The binder covers a mostly helical surface of a bacterial globin domain-containing protein. Near the target's N-terminus, a glutamate sits beside a small hydrophobic patch. Further along the chain, a cluster of acidic residues leads into a helix face bearing a glycine, a glutamine and a tryptophan.

Target sequence: MSQPLSPETIAIIKATAPALQQHGVAITTRMYERLFVDPQIKALFDQAAQTSGEQPKRLAAAILAFANNVDRLEVIDAAVNKICSRHVATHIKAEHYPAVANALLPAIKDVLGDAATDEILDAWGQAYWFLADLMISREKALYQQAS

The binder is an antibody Fv, which starts as: VH: EVQLQQSGPELVQPGASVKISCKTSGYTFTKHAMHWVKQSHGKSLEWIGGILALFDLISYKQSFKDKATLTVDKSSSTAYMELNSLTSEDSAVYYCATLRFGYWGQGTLVTVSA VL: DILLTQSPAILSVSPGERVSFSCRASQSVHMFLHWFQQRINGSPRLLIEYVTNLKSGIPSRFSGSGSGTDFTLTINSVESEDIADYYCQQSPNNVRTFGSGTKLEIK

Co-folded model of the target and the binder:
Amino acid sequence: MSQPLSPETIAIIKATAPALQQHGVAITTRMYERLFVDPQIKALFDQAAQTSGEQPKRLAAAILAFANNVDRLEVIDAAVNKICSRHVATHIKAEHYPAVANALLPAIKDVLGDAATDEILDAWGQAYWFLADLMISREKALYQQAS
Amino acid sequence: EVQLQQSGPELVQPGASVKISCKTSGYTFTKHAMHWVKQSHGKSLEWIGGILALFDLISYKQSFKDKATLTVDKSSSTAYMELNSLTSEDSAVYYCATLRFGYWGQGTLVTVSA
Amino acid sequence: DILLTQSPAILSVSPGERVSFSCRASQSVHMFLHWFQQRINGSPRLLIEYVTNLKSGIPSRFSGSGSGTDFTLTINSVESEDIADYYCQQSPNNVRTFGSGTKLEIK
């Protein structure tokens, strides 16, 4: 069970969210490039892509789009449920989330350069994993229902 | 070259306060959090808190919220930690660390006399 | 708070041996797990950040592995300069926690 994001993390996310949202397409494009450099990671996502090739992109984009609501879980909850239903229908698995994290944070650094300090990247990593844990938990429950 | 230079050892009476400094150079002081860590003799490291001047953010471990006060002087690139109401349990080496714990000060020994 | 349990408390090995240090978290810390070395009378020294990323200047005999709750620091051929205490640290929720430590001794 993941802990709530700290007030300090939320403050950093809210202060930096406009820049990350403005550059969202560049960041997700760069993330995808990084994600597929590793042949083992590419093979993992190629298996998922036979059903849908866009689900990791949607997770990264969802985090960038939901930054203003990162401290209000109840507002995010309905959107998370819809995304999770789509992930289960397209066979997205918990093991895909770490690969996205390992591509997303460097992609933010690539696009924002020196403006993306280590503290900013750590805050966005925490936000990513907060949302990813919610999605993993709900997708697990949905997979059990569908079997 | 990143350097963190801490103030020297302190021998203090119970009930007193002490203020430890950490003077920095070689990086952009306000953009990176300064962290403080306690190590009692023969024991593990305890994170006390951190201060990130760029966003005016200060975080404390709950057990230290009433014990420690973190401040900075941006003009001298110096961080401070004040410990109040000292007891023998506060006797320890105290470290400052920055750049995600990549650089550490040399430590400041605080001894609270019985 | 997330508890980090390190085992064993003491490792006694001969020079040249491979040694592994265990760190277990009470809940998942994802990739936010880091390793430190502290020689006697020295400040802590960051060895590895984010589970596997060896810091510049750290010898290649050090490596890290693991995920989620179970993490390992490995020295593939211990040298006498490696005598130290080793700590894991987690950082995923802005409250840093250090493990209890493992002391490495040379026989």

All structures and binding outcomes here are predictions, with no affinity measurements behind them. Binder residues are marked HC (heavy chain) or LC (light chain), and unmarked residues belong to the target. Numbering is sequential along each chain and follows no antibody scheme. Each step applies its swaps to the current lead, initially the starting design.

## Step 1: HC H32F and HC L52Y

HC H32 in CDR-H1 hydrogen-bonds to E119, and HC L52 in CDR-H2 rests against the same glutamate. With both replaced, computed binding goes down sharply, so the starting design stays. HC F32 lies against T117 and E119 without the hydrogen bond, while HC Y52 finds no lasting contact. The larger rings may fit poorly here, though their effects cannot be separated.

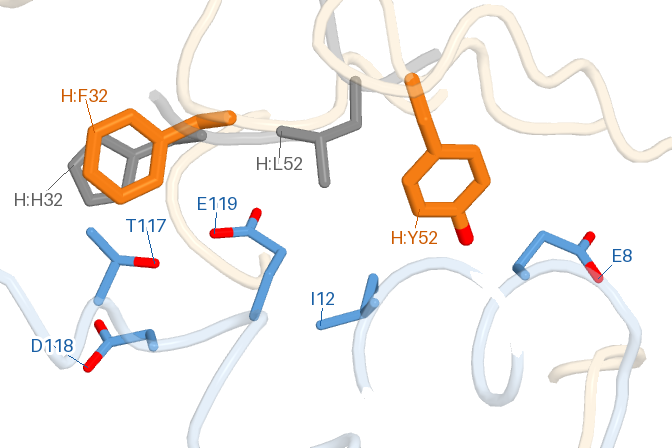
HC H32F and HC L52Y near E8, I12, T117, D118 and E119, with old side chains gray, new ones orange and target residues blue. Here and below, any dashes link polar atoms that lie close in one sampled model; the text goes by what most predictions agree on, which may be fewer bonds.

## Step 2: HC L57V and LC P92R

HC L57 in CDR-H2 contacts E8, A11 and I12, whereas LC P92 in CDR-L3 only grazes Q126. Computed binding goes up, and this variant becomes the current lead. HC V57 sits against P7 and E8, and LC R92 forms a salt bridge with D133. HC L52 moves from E119 to I12, and HC F55 reaches A11. The gain could reflect this repacking or the replacement of a rigid proline, but neither swap is tested alone.

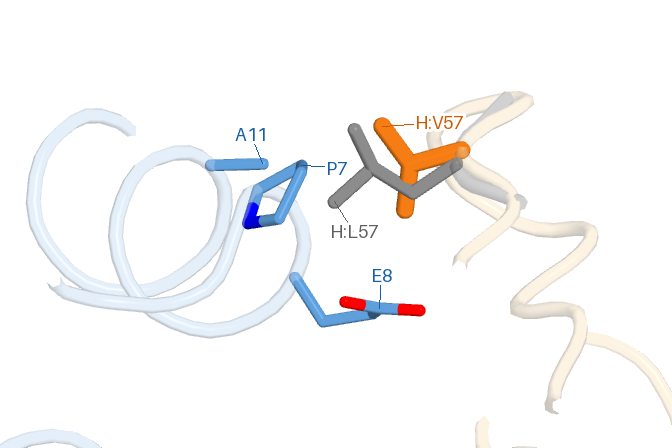
HC L57V beside P7, E8 and A11, with the old binder laid onto the new pose.

## Step 3: LC H30I and LC R92Q

LC H30 in CDR-L1 leans on W129 and hydrogen-bonds to D133, the salt-bridge partner of LC R92. The swaps send computed binding far down and are dropped. The model cannot place this variant reliably, so its contacts are unknown. Isoleucine lacks a flat ring to lay against tryptophan and glutamine lacks a charge, which together may loosen this end of the interface.

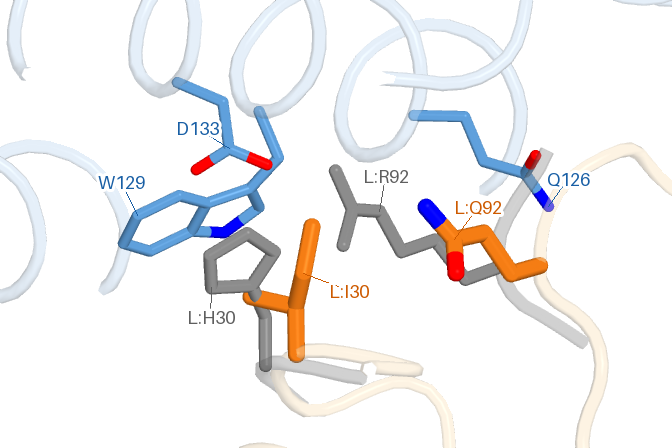
LC H30I and LC R92Q with Q126, W129 and D133.

## Step 4: LC H30M and LC F32S

LC H30 touches W129 and D133, and its CDR-L1 neighbor LC F32 covers G125, Q126 and W129. Computed binding again goes down steeply, leaving the lead unchanged. No trustworthy pose emerges. Because glycine has no side chain, G125 probably leaves a hollow that phenylalanine fills and serine cannot, although losing the histidine ring may matter as much.

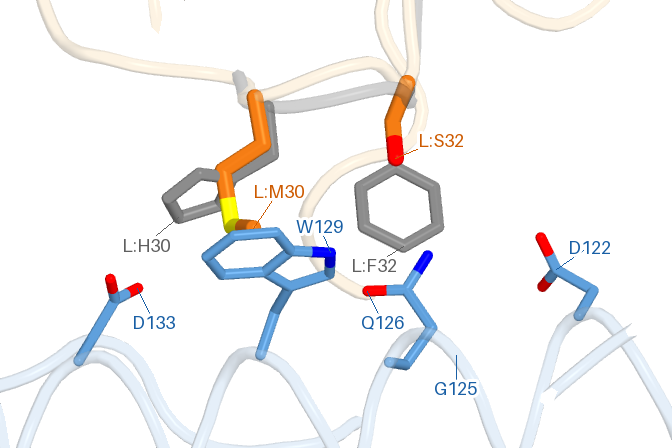
LC H30M and LC F32S near G125, Q126, W129 and D133, with the variant laid onto the earlier pose.

## Step 5: HC K31R and HC G50N

HC K31 in CDR-H1 brushes E119, and HC G50 in CDR-H2 has similarly faint contact with E8. Computed binding holds about level, and the lead is retained. HC R31 remains marginal. HC N50 hydrogen-bonds to E8, and salt bridges appear from LC R96 to E8 and from HC R100 to E119, but HC S59 loses its hydrogen bond to E8. The new polar contacts may only repay that loss and the cost of shedding water.

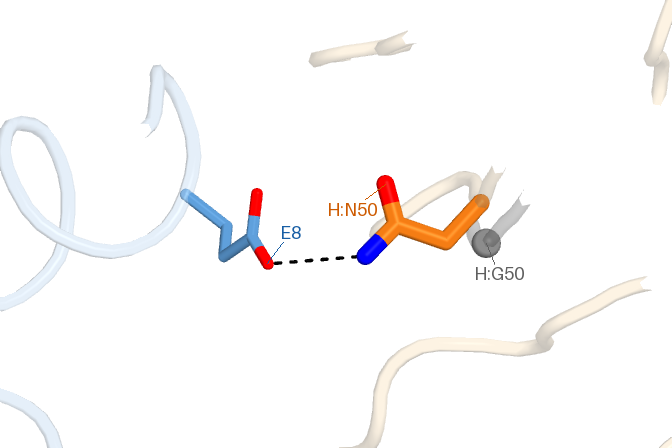
HC G50N next to E8.

## Step 6: HC G50I and LC S91P

HC G50 scarcely reaches E8, while LC S91 in CDR-L3 hydrogen-bonds through its backbone to Q126. Here computed binding goes down by a wide margin, and neither swap is kept. LC P91 preserves the backbone bond, HC I50 has no stable target contact, and HC L52 leaves I12. These changes hardly explain so large a fall. A branched side chain in glycine's place, or a proline in the loop, may strain the antibody itself.

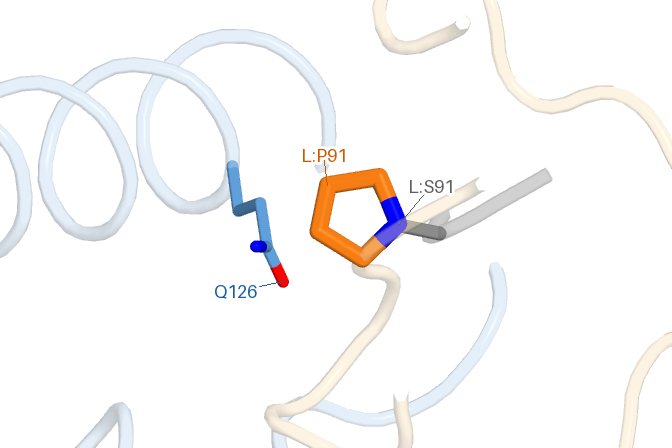
LC S91P next to Q126.

## Step 7: HC V57I and LC F32L

HC V57 meets P7 and E8, and LC F32 spans G125, Q126 and W129. Computed binding goes down heavily, so the current lead stands. The variant has no dependable pose to inspect. Leucine is hydrophobic but not flat, and the loss of the aromatic face is the likelier cause, given step 4. A contribution from HC I57 cannot be excluded.

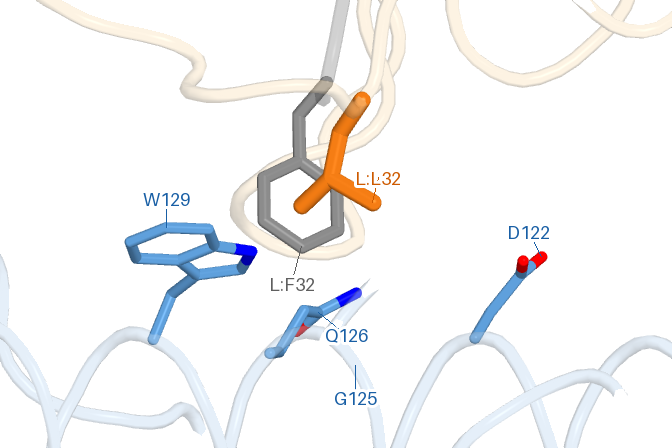
LC F32L among D122, G125, Q126 and W129.

## Step 8: HC R100H and LC H30W

HC R100 in CDR-H3 forms a salt bridge with D118, and LC H30 contacts W129 and hydrogen-bonds to D133. There is little change in computed binding, and the swaps are not adopted. HC H100 touches D118 and hydrogen-bonds to D122. LC W30 lies against W129 and D133 without a hydrogen bond. Together with steps 3 and 4, this suggests that a ring matters more at LC position 30 than the bond does.

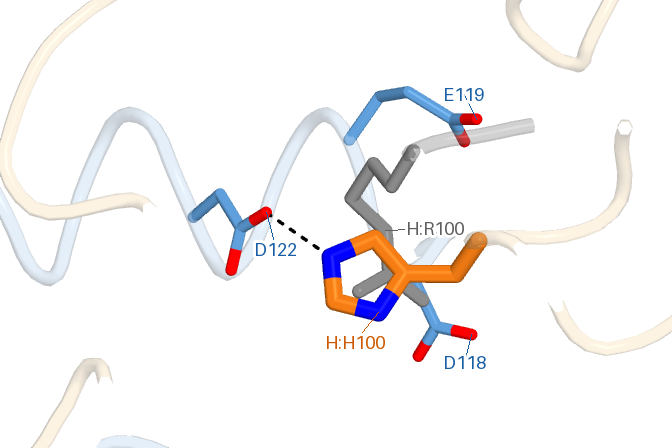
HC R100H facing D118, E119 and D122.

## Step 9: HC F55I and LC R92N

HC F55 in CDR-H2 covers the hydrophobic patch of A11, I12 and A15, while LC R92 pairs with D133. This time computed binding goes down, and the pair is discarded. HC I55 holds I12 and A15 but loses A11, and LC N92 merely skims Q126. Hydrogen bonds from HC H32 to E119 and HC S59 to E8 also disappear. Thinner coverage of the patch is a plausible cause, though it is not isolated.

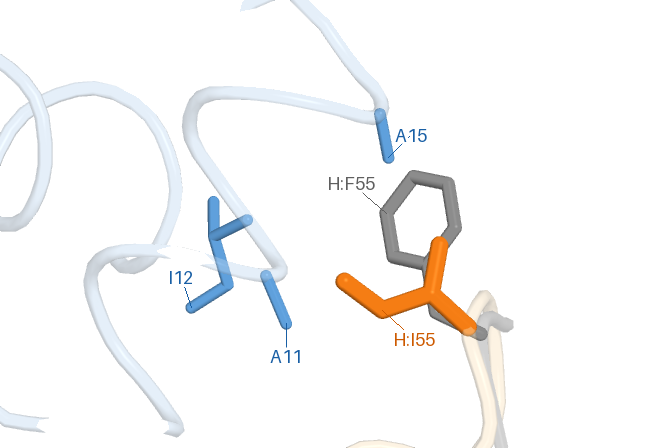
HC F55I over A11, I12 and A15, with the old binder laid onto the new pose.

## Step 10: HC G50L and HC S59K

Both CDR-H2 positions face E8, which HC G50 hardly contacts and HC S59 holds by hydrogen bonding. Computed binding goes down, and the lead carries on. HC L50 presses against E8, while HC K59 only grazes S6 and E8, forming no salt bridge. CDR-L3 gains hydrogen bonds to T9 and the backbone of P4. The E8 carboxylate may be poorly served by trading a polar partner for a bulky hydrophobic one.

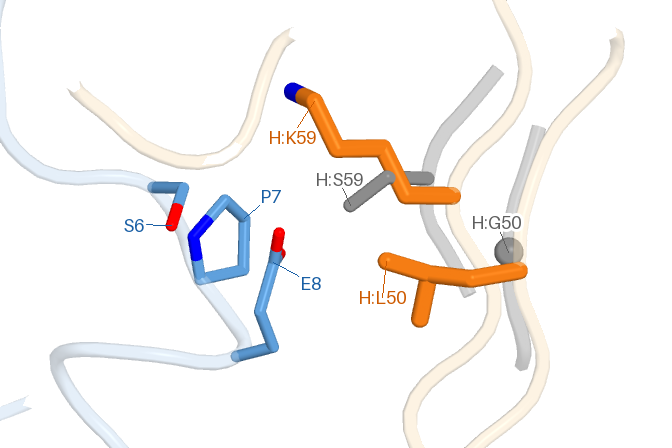
HC G50L and HC S59K around S6, P7 and E8.

## Step 11: HC F101L and LC N94S

HC F101 in CDR-H3 has no persistent target contact, and LC N94 in CDR-L3 rests on S6. With these swaps computed binding goes up, and both enter the current lead. LC S94 hydrogen-bonds to S6 and E8, and HC L101 just reaches D118. The pose shifts, with HC A33 taking over from HC H32 at E119. The small hydroxyl seems well suited to this polar corner, but the leucine may also help the binder settle.

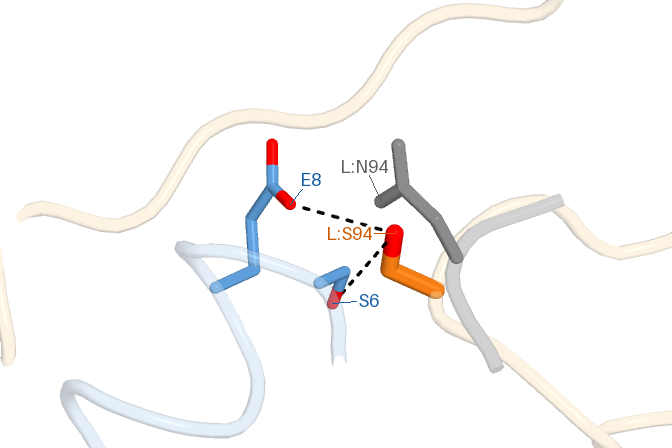
LC N94S beside S6 and E8, with the old binder laid onto the new pose.

## Step 12: LC R92A and LC V95I

LC R92 still pairs with D133, while LC V95, also in CDR-L3, makes no regular contact with the target. Computed binding is essentially unchanged, and the lead remains. LC A92 only brushes Q126, and LC I95 gains no contact. The salt bridge therefore looks dispensable, perhaps because water competes for both charges.

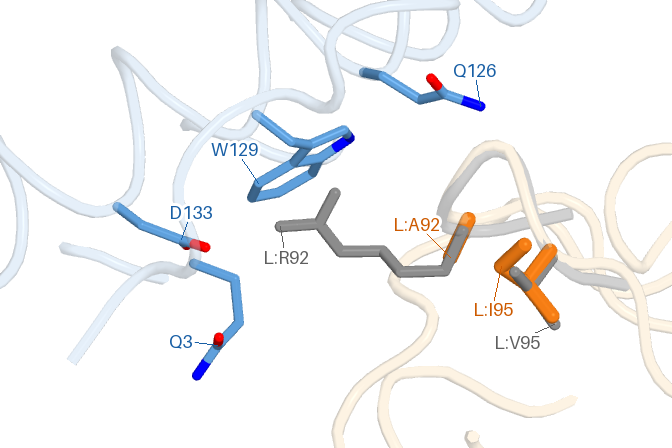
LC R92A and LC V95I with Q3, Q126, W129 and D133.

## Step 13: HC V57L and LC R92A

In the current lead, HC V57 touches only E8 and LC R92 bridges to D133. The swaps leave computed binding about where it is and are not carried forward. HC L57 regains A11 and I12, while LC A92 again gives up the salt bridge. Since neither valine nor arginine seems essential here, the gain in step 2 may owe something to removing proline.

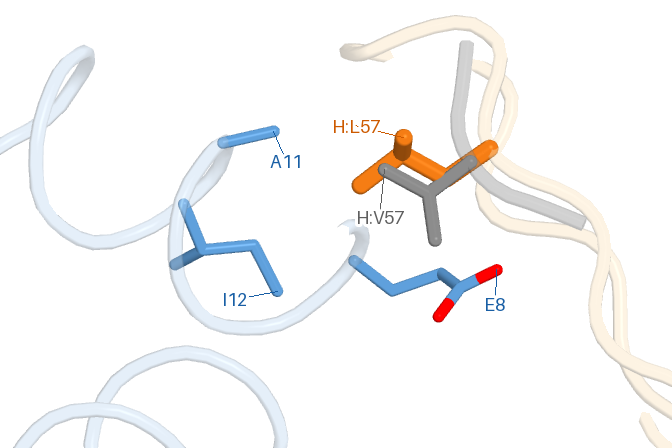
HC V57L against E8, A11 and I12.

## Step 14: HC V57L and LC R96K

HC V57 contacts E8, and LC R96 in CDR-L3 forms a salt bridge with D122. Computed binding stays roughly flat, so the lead is kept. HC L57 again adds A11 and I12, but LC K96 has no settled partner, and HC R100 loses its bond to the D118 backbone. Either the extra packing offsets these losses or none of them weighs much.

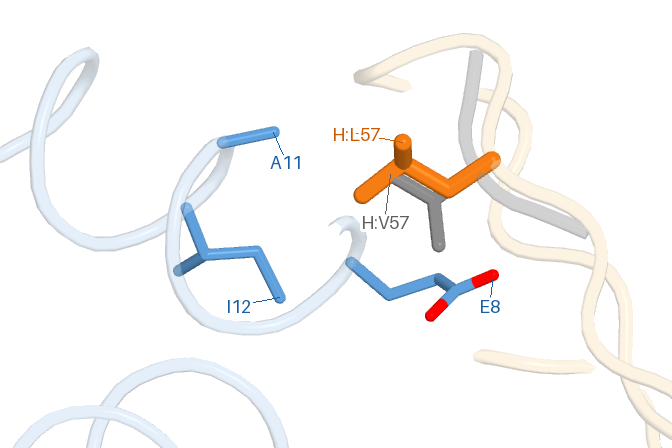
HC V57L alongside E8, A11 and I12.

## Step 15: HC F55Y and HC T98N

HC F55 lies on I12 and A15, while HC T98 in CDR-H3 has no consistent target contact. Computed binding hardly moves, and neither swap is taken up. HC Y55 keeps the patch covered and extends to T16, HC N98 remains unengaged, and HC R100 loses its bond to the D118 backbone. Tyrosine probably serves because it preserves the aromatic ring.

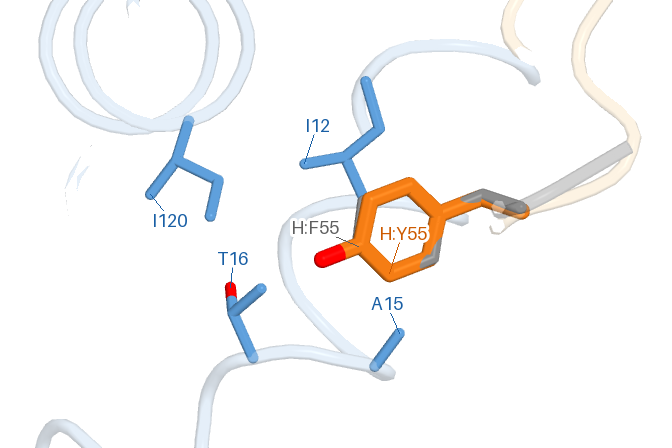
HC F55Y near I12, A15, T16 and I120.

## The final design and what the target wants

The best design overall is the lead from step 11. It carries HC L57V, HC F101L, LC P92R and LC N94S, has a confidently modelled interface, and is predicted to bind better than the start.

Final sequence: VH: EVQLQQSGPELVQPGASVKISCKTSGYTFTKHAMHWVKQSHGKSLEWIGGILALFDVISYKQSFKDKATLTVDKSSSTAYMELNSLTSEDSAVYYCATLRLGYWGQGTLVTVSA VL: DILLTQSPAILSVSPGERVSFSCRASQSVHMFLHWFQQRINGSPRLLIEYVTNLKSGIPSRFSGSGSGTDFTLTINSVESEDIADYYCQQSRNSVRTFGSGTKLEIK

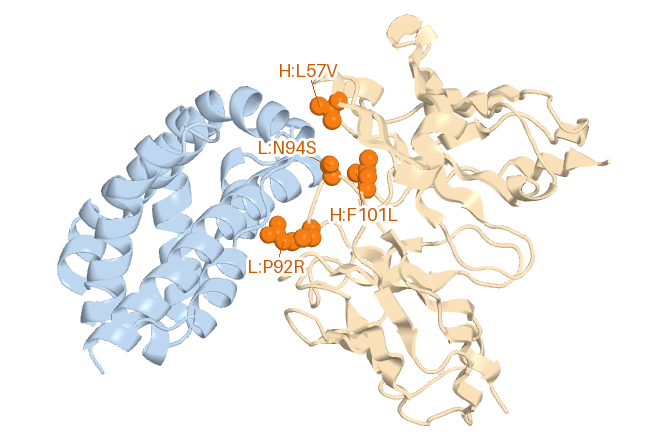
The final complex, with the target pale blue, the binder pale orange and side chains that differ from the start as orange spheres.

Because every step pairs its swaps, preferences at single positions are inferences. The predictions most clearly favor flat rings against the face formed by G125, Q126 and W129: phenylalanine at LC 32, and histidine or tryptophan at LC 30. Over I12 and A15 they favor phenylalanine or tyrosine at HC 55, flanked by HC L52 and valine or leucine at HC 57.

Around S6 and E8, the favored partners are small hydrogen-bonding residues such as LC S94 and HC S59. The acidic cluster of D118, E119 and D122 is met by arginine or histidine at HC 100, the HC A33 backbone, LC Y50 and LC S91. The salt bridges from LC R92 and LC R96 appear negotiable.

The predictions argue against non-aromatic replacements at LC 30, LC 32 and HC 55, and against bulky hydrophobic residues at HC 50. Proline at LC 91, lysine at HC 59 and larger rings at HC 32 and HC 52 are also best avoided, since each appears only in a pair that lowers computed binding.